The target is an ASCH domain-containing protein from the TACK group.

Target sequence (residues cited without a prefix): MPTFLAKKEVFIWLMQGKKTIDVRKGNPQRGGTIQFICGPHRLLLRVVETQSGRLSDVIRPDNFRQVIPSATSVDDAVAYLRRIYGVYDGVFTAYTVAP

Starting antibody Fv (heavy chain H: and light chain L:, each numbered sequentially): VH: QVQLPESGPRLVKPSETLSLTCSVSGEIYSLSVYIDTWIRQHPGKGLEWIGNIYYNGNALYSPSLKTRLTISIDTSKNQFYLRLNSATAADTAVYYCARILWDLKKKTNKIIYKQVWGQGTTVTVSS VL: DIVMTQSPLSLPVTPGEPASISCRSSQSLDDNDDYDDLDWYLQKPGQSPQLLIYLGSNRASGVPDRFSGSGSGTYFTLKISRVEAEDVGVYYCMQDLSSPPTFGQGTKVEIK

In silico complex, binder last:
Amino acid sequence: MPTFLAKKEVFIWLMQGKKTIDVRKGNPQRGGTIQFICGPHRLLLRVVETQSGRLSDVIRPDNFRQVIPSATSVDDAVAYLRRIYGVYDGVFTAYTVAP
Amino acid sequence: QVQLPESGPRLVKPSETLSLTCSVSGEIYSLSVYIDTWIRQHPGKGLEWIGNIYYNGNALYSPSLKTRLTISIDTSKNQFYLRLNSATAADTAVYYCARILWDLKKKTNKIIYKQVWGQGTTVTVSS
Amino acid sequence: DIVMTQSPLSLPVTPGEPASISCRSSQSLDDNDDYDDLDWYLQKPGQSPQLLIYLGSNRASGVPDRFSGSGSGTYFTLKISRVEAEDVGVYYCMQDLSSPPTFGQGTKVEIK
Repeated sequence: MPTFLAKKEVFIWLMQGKKTIDVRKGNPQRGGTIQFICGPHRLLLRVVETQSGRLSDVIRPDNFRQVIPSATSVDDAVAYLRRIYGVYDGVFTAYTVAP
Repeated sequence: QVQLPESGPRLVKPSETLSLTCSVSGEIYSLSVYIDTWIRQHPGKGLEWIGNIYYNGNALYSPSLKTRLTISIDTSKNQFYLRLNSATAADTAVYYCARILWDLKKKTNKIIYKQVWGQGTTVTVSS
Repeated sequence: DIVMTQSPLSLPVTPGEPASISCRSSQSLDDNDDYDDLDWYLQKPGQSPQLLIYLGSNRASGVPDRFSGSGSGTYFTLKISRVEAEDVGVYYCMQDLSSPPTFGQGTKVEIK
């Protein structure tokens, strides 16, 4: 079961069901469930599907709001993730999650 | 107005199970999800976190109580539960339930905390 | 477990005067997300606890502006600019950085 750290606003989006796609560095980790961690808080979500590629491949016009609910464009969502992940330009995996 | 009455036996014999129910009534509307929490207060002492449960049934427990503790939720009844097995006199306390709501302020996404607490119920573990 | 230490444990006050309570944590409460994961609660006599301040300095809904929280890292302060009679009770700080969340031992505020 992969375990992912989430900043507070991301964790709240996941709890609210507004964020249904979580994008992480690297190839898909094995497991049908992800544990998201924020401080002492934990949230388990089921993995529905995964898609891997460059950041520009996994964030698209049809999905950017499910990745970053506050985003107004693909570029806005990418910029949000760049503030978290920096300059890493390898493989990203988008995890579609559900309760 | 939201209320969270705690209910259950006020006297528990040693080695028996301490069981409490928190019943949530009234409407707090802004989120479909919440964090439900149990906290206790020993006589003349401060507050101790027992554990919490998320809307999806995932529970977290205090390490000191984990081996005896079960927290569960019934979302259809808007209730959550505390079970503490093998009770001892050291479990005598006032037990509080609380519902924690996290939200984000529009436009800024600054975090807003809201909490509602039950009135507390005293449980005595004695022969 | 993160140990939370409050000072003073007893604080007699005169209405209309300011009051200050400190809280020290055994490790930094600065999170990765620009917050200090410290909350303040008030438990009035005979009542359940109520949230006053969250994430270091944010006033909870309905809490009068005479209450303010400040500090960072390992040292935090709750201030009451002008104490009212209704402010009596036991004040607790709590860390929410790591599991288990832990409380300070409490500061009893009472009218002298």

All structures and binding effects here are computed, not measured.

Problem: H:Leu104, in CDR-H3, packs against Glu9, Ile12 and Trp13 on a target helix. Is H:Leu104Asn predicted to retain less affinity than the starting design?

Solution: Yes, it is predicted to retain less. The asparagine keeps only Ile12, although H:Trp102 picks up Met15 and H:Asn109 picks up Glu9. A polar amide is probably a poor substitute for leucine on this largely hydrophobic patch.

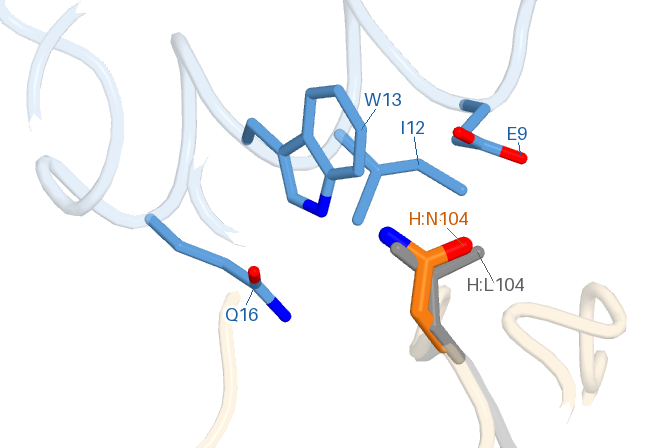
H:Leu104Asn is shown near Glu9, Ile12, Trp13 and Gln16, with the old side chain gray, the new one orange and target residues blue. Throughout, dashed lines are the polar contacts of just the one model drawn; the text counts only contacts that most of the models share.

Problem: L:Leu97, in CDR-L3, only grazes the target's loop residues Gly39 and Pro40. Does L:Leu97Arg compromise predicted binding?

Solution: No, it is a predicted improvement and becomes the running best. The arginine makes equally faint contact, and L:Asp33 loses its hydrogen bond to the Lys8 backbone. The contacts do not explain this gain.

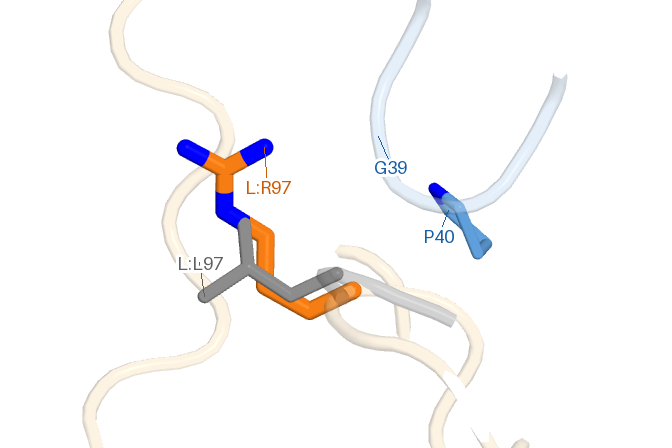
L:Leu97Arg is shown beside the target's Gly39 and Pro40.

Problem: In CDR-H3, H:Asp103 hydrogen-bonds to Gln16, while H:Ile111 rests on Lys8 and Ile12. Is H:Asp103Ser + H:Ile111Tyr worth pursuing for binding?

Solution: No, it is predicted to bind worse than the running best. The serine makes no lasting contact. The tyrosine keeps the isoleucine's partners and hydrogen-bonds to the Glu9 backbone, but L:Tyr35 leaves Lys8. Either the lost Gln16 bond or crowding by the ring could be responsible.

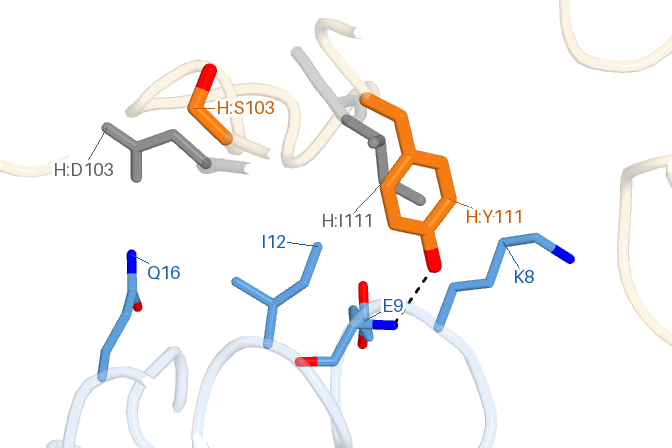
H:Asp103Ser + H:Ile111Tyr is shown with Lys8, Glu9, Ile12 and Gln16.

Problem: H:Leu104 covers Glu9, Ile12 and Trp13, and its loop neighbor H:Asn109 brushes Glu9, Trp13 and Ser70. Does H:Leu104Asn + H:Asn109Tyr retain less modelled affinity than the running best?

Solution: Yes, it is expected to retain less. The new asparagine hydrogen-bonds to Gln16 and Lys18, while the tyrosine bonds to Arg65 and lies against Pro69 and Ser70. Lys8 trades L:Asp31 and L:Tyr35 for L:Asp96 and H:Tyr113. The new polar contacts apparently cannot repay the leucine's lost packing.

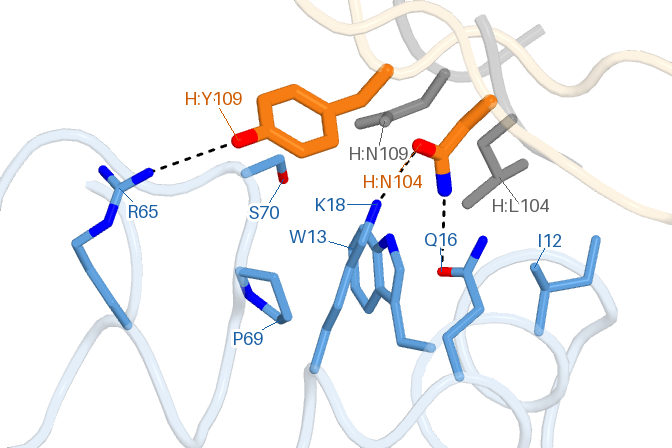
H:Leu104Asn + H:Asn109Tyr is shown among Ile12, Trp13, Gln16, Lys18, Arg65, Pro69 and Ser70.

Problem: L:Asp96, in CDR-L3, touches Pro40 and hydrogen-bonds to His41, while H:Leu104 sits on its helical patch. Does H:Leu104Arg + L:Asp96Phe compromise binding relative to the running best?

Solution: Yes, the prediction is weaker binding. The arginine touches Glu9 without a salt bridge and gives up Ile12 and Trp13. The phenylalanine keeps Pro40, but its ring cannot supply the His41 hydrogen bond. Either loss could matter.

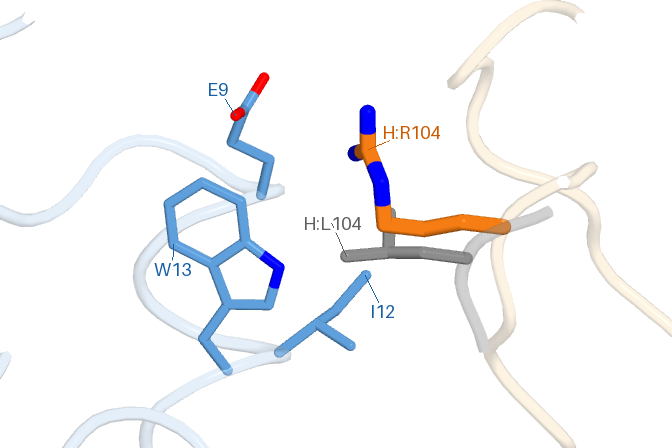
H:Leu104Arg is shown against Glu9, Ile12 and Trp13.

Problem: H:Leu60, in CDR-H2, leans on the target's strand residues His41 and Arg42, and H:Ile111 on Lys8 and Ile12. Is H:Leu60Tyr + H:Ile111Phe a candidate worth pursuing?

Solution: No, its predicted binding is far worse. The tyrosine has no stable contact with the target, while the phenylalanine still meets Lys8 and Ile12. Losing the strand contact may be costly, and a ring may again be too bulky at H:111, but the pair does not separate these effects.

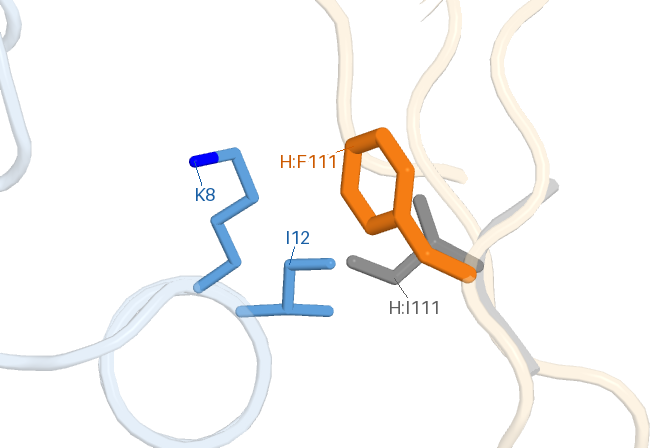
H:Ile111Phe is shown next to Lys8 and Ile12.

Problem: H:Asn58, in CDR-H2, skims Arg42, Leu43 and Leu44, while H:Ile111 contacts Lys8 and Ile12. Is H:Asn58Gln + H:Ile111Val expected to retain less affinity than the running best?

Solution: No, it is predicted to hold more, and both mutations carry forward. The longer glutamine settles against Leu44, and valine preserves the isoleucine's contacts with one carbon fewer. Extra reach at the strand, an easier fit at the helix, or both may help.

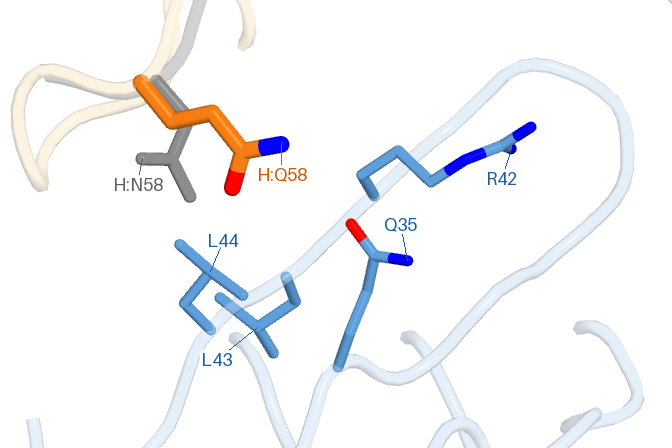
H:Asn58Gln is shown alongside Gln35, Arg42, Leu43 and Leu44.

Problem: L:Ser98, in CDR-L3, hardly reaches Pro40, whereas H:Leu104 lies across Glu9, Ile12 and Trp13. Does H:Leu104Trp + L:Ser98Thr compromise computed binding?

Solution: Yes, it is predicted to fall behind the running best. The tryptophan keeps Trp13 but exchanges Glu9 and Ile12 for Lys18 and Ser70, and the threonine stays marginal. L:Asp33 gains a salt bridge to Lys7, while H:Trp102 loses Met15. The indole may be too large for the leucine's place, suggesting that hydrophobicity alone is insufficient.

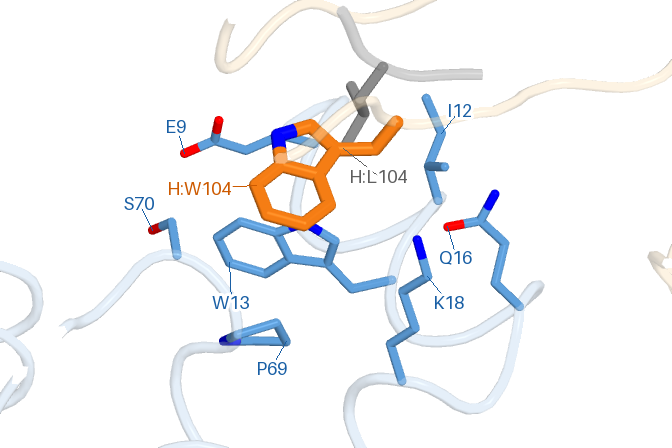
H:Leu104Trp is shown with Glu9, Ile12, Trp13, Gln16, Lys18, Pro69 and Ser70.

Problem: H:Gln58 now rests on Leu44, and L:Ser98 remains at the fringe of Pro40. Is H:Gln58Glu + L:Ser98Leu worth pursuing?

Solution: Not for binding, which is predicted to be about the same, so neither mutation is kept. Glutamate still touches Leu44, leucine scarcely meets Pro40, and H:Ile35 gains contact with His41. Glutamate and glutamine have similar shapes, so length may matter more than charge at H:58.

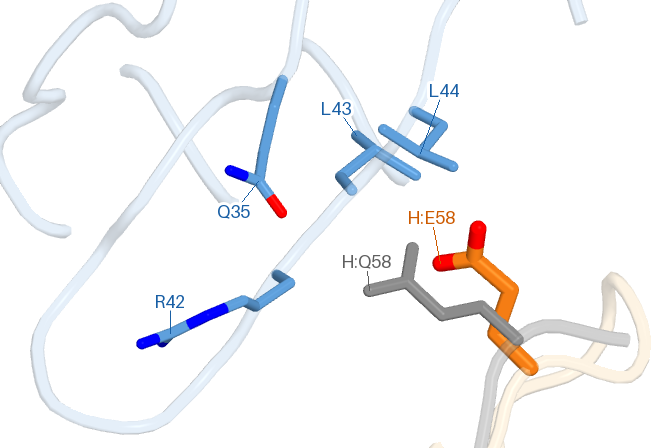
H:Gln58Glu is shown near Gln35, Arg42, Leu43 and Leu44.

Problem: L:Asp31, in CDR-L1, forms a salt bridge with the target's Lys8. Does L:Asp31Phe retain less predicted affinity than the running best?

Solution: Yes, it is predicted to retain less. The ring lies on Lys7 instead, L:Asp33 lets go of Lys7, and H:Gln58 leaves Leu44. New contacts, including a bridge from L:Asp34 to Lys7, seem not to compensate. The lost charge pair plausibly contributes in this setting, though the wider rearrangement may count too.

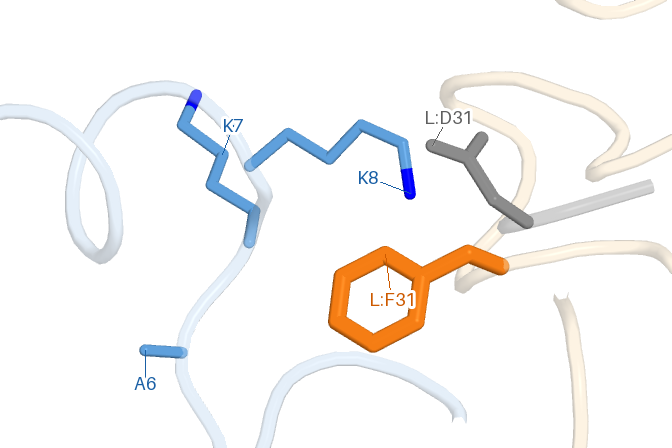
L:Asp31Phe is shown beside Ala6, Lys7 and Lys8.

Problem: H:Leu31, in CDR-H1, has no settled target contact, while H:Leu104 packs against Glu9, Ile12 and Trp13. Does H:Leu31Ser + H:Leu104Val compromise binding relative to the running best?

Solution: No, it is a predicted improvement and becomes the running best. The serine just brushes Gln16, and the valine keeps all the leucine's partners. H:Asn109 now packs against Trp13 and hydrogen-bonds to Ser70, and L:Asp33 bridges to Lys7, although H:Gln58 loses Leu44 and L:Asp96 loses its packing on His41. A compact aliphatic side chain may let CDR-H3 seat better, but the serine could share the credit.

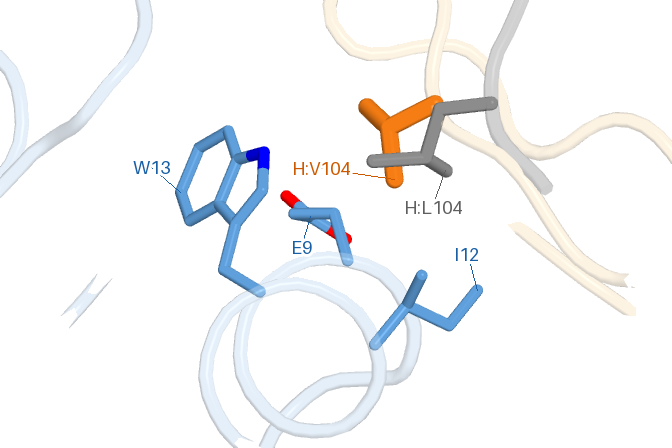
H:Leu104Val is shown against Glu9, Ile12 and Trp13.

Problem: L:Asp37, in CDR-L1, also forms a salt bridge with Lys8. Is L:Asp37Tyr worth pursuing for binding?

Solution: Not for binding, where it is predicted to roughly equal the running best, which stays. The tyrosine packs against Lys8 and Cys38. L:Asp31 loses its Lys8 bridge too, but H:Tyr113 hydrogen-bonds to that lysine, and L:Asp34 takes over the Lys7 bridge from L:Asp33. Packing and hydrogen bonding apparently offset the lost charge pairs.

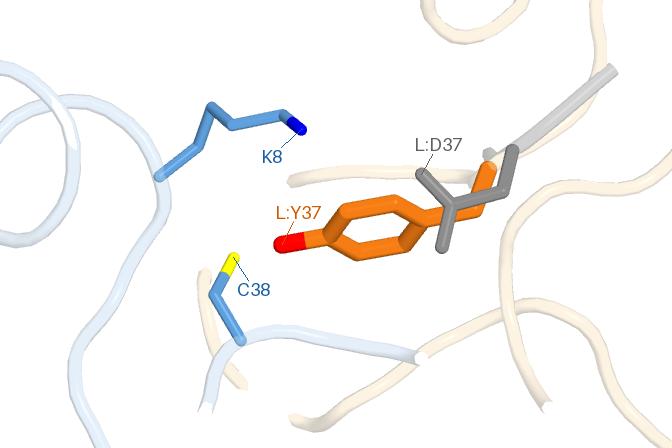
L:Asp37Tyr is shown with Lys8 and Cys38.

Problem: L:Asp31 now both packs against and bridges to Lys8, while L:Pro101, in CDR-L3, makes no consistent contact. Does L:Asp31Phe + L:Pro101Ile retain less modelled affinity than the running best?

Solution: No, it is predicted to retain about the same and is not adopted. The phenylalanine meets Leu5 and Lys7, the isoleucine reaches Pro40, and Lys8 gains H:Trp102 and H:Tyr113 as partners. The added packing may balance the missing bridge, but the running best has also changed since L:Asp31Phe was tried alone.

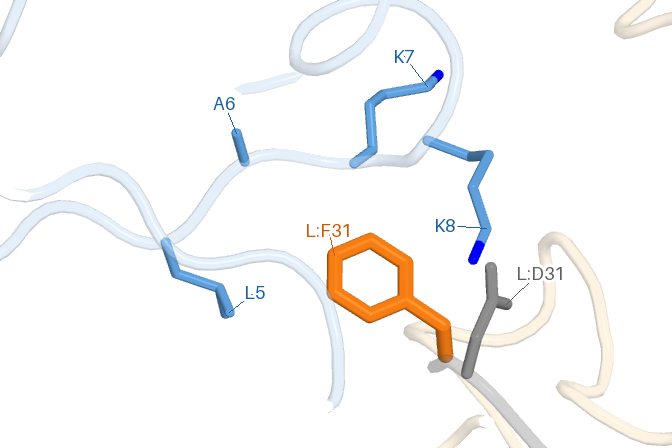
L:Asp31Phe is shown near Leu5, Ala6, Lys7 and Lys8.

Problem: L:Leu55, in CDR-L2, lies against Lys8. Does L:Leu55Gly compromise binding relative to the running best?

Solution: Yes, binding is predicted to weaken. Glycine has no side chain to touch the target, L:Asp31 loses its Lys8 bridge, and H:Tyr54 leaves Met15. The leucine probably supports the lysine's hydrocarbon stem, and glycine may also loosen the loop.

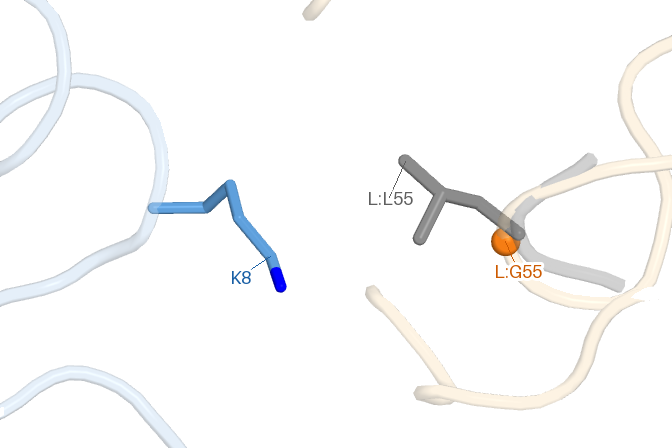
L:Leu55Gly is shown next to Lys8.

Problem: H:Ile100, near the base of CDR-H3, has no persistent contact with the target. Is H:Ile100Thr a candidate worth pursuing?

Solution: Not for binding, which is predicted to stay about level, so the isoleucine remains. Threonine likewise stays clear of the target, though H:Trp102 loses Met15. A similarly branched side chain away from the interface probably changes little.

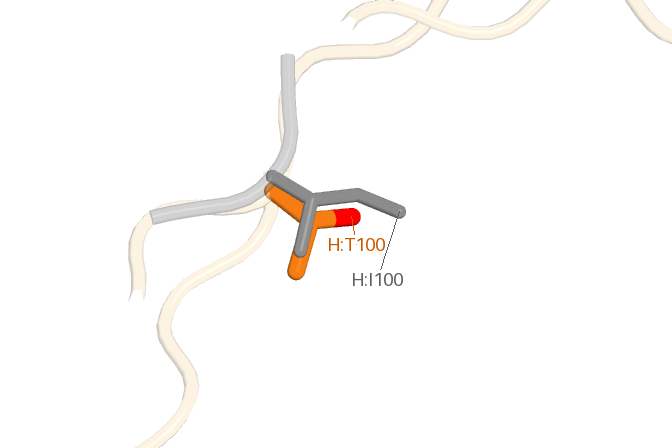
H:Ile100Thr is shown with no target residue close enough to be drawn.

Problem: L:Asp31 and L:Asp37 both pair their charges with Lys8. Is L:Asp31Phe + L:Asp37Tyr predicted to retain less affinity than the running best?

Solution: No, its predicted affinity is about the same, and the running best stands. The phenylalanine packs against Ile37, Cys38 and Gly39, and the tyrosine against Lys8 and Cys38. H:Tyr113 hydrogen-bonds to Lys8 and L:Asp33 to its backbone, while H:Tyr54 loses packing on Met15 and His41. Aromatic contacts seem able to replace these salt bridges without surpassing them.

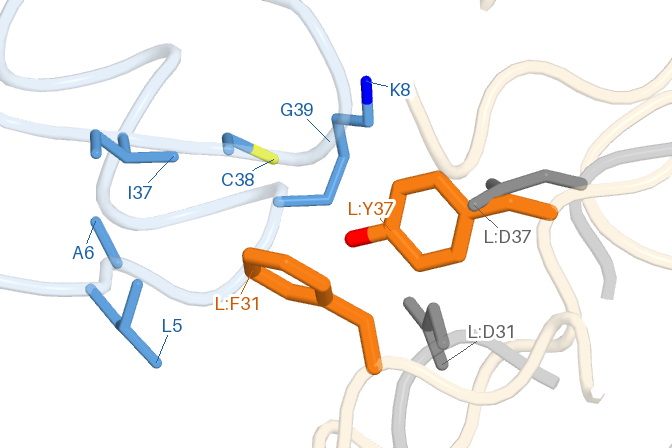
L:Asp31Phe + L:Asp37Tyr is shown among Leu5, Ala6, Lys8, Ile37, Cys38 and Gly39.

The overall best design carries H:Leu31Ser + H:Asn58Gln + H:Leu104Val + H:Ile111Val + L:Leu97Arg. It is predicted to bind far better than the starting design, and its interface is modelled with confidence.

Final sequence: VH: QVQLPESGPRLVKPSETLSLTCSVSGEIYSSSVYIDTWIRQHPGKGLEWIGNIYYNGQALYSPSLKTRLTISIDTSKNQFYLRLNSATAADTAVYYCARILWDVKKKTNKVIYKQVWGQGTTVTVSS VL: DIVMTQSPLSLPVTPGEPASISCRSSQSLDDNDDYDDLDWYLQKPGQSPQLLIYLGSNRASGVPDRFSGSGSGTYFTLKISRVEAEDVGVYYCMQDRSSPPTFGQGTKVEIK

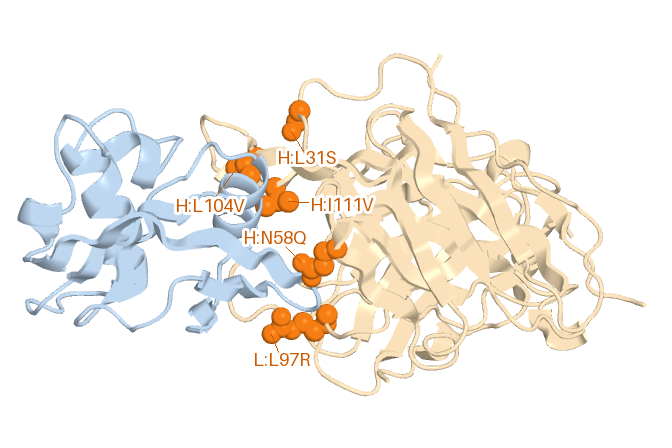
The whole final complex is shown with the target pale blue, the binder pale orange and side chains that differ from the start as orange spheres.

What does this target want from a binder? The predictions favor compact aliphatic side chains against its helix: H:Val104 on Glu9, Ile12 and Trp13, and H:Val111 on Lys8, Glu9 and Ile12, though each valine arrives with a second mutation. Beside them, the aromatic H:Trp102, H:Tyr54 and H:Tyr55, never varied here, together cover Phe11, Ile12, Met15 and His41. Polar side chains supply hydrogen bonds, from H:Asp103 to Gln16, H:Asn109 to Ser70 and L:Asp96 to His41.

At Lys8, the predictions favor packing along the stem, from L:Leu55 and L:Tyr35, with a polar partner for the charged tip. L:Asp31 and L:Asp37 provide that partnership, although aromatic replacements can break even in candidates where H:Tyr113 bonds to the lysine.

The predictions argue against asparagine at H:104, glycine at L:55 and phenylalanine alone at L:31. Less directly, since the evidence comes from paired mutations, they disfavor arginine or tryptophan at H:104, rings at H:111 or H:60, and giving up the hydrogen bonds to Gln16 and His41.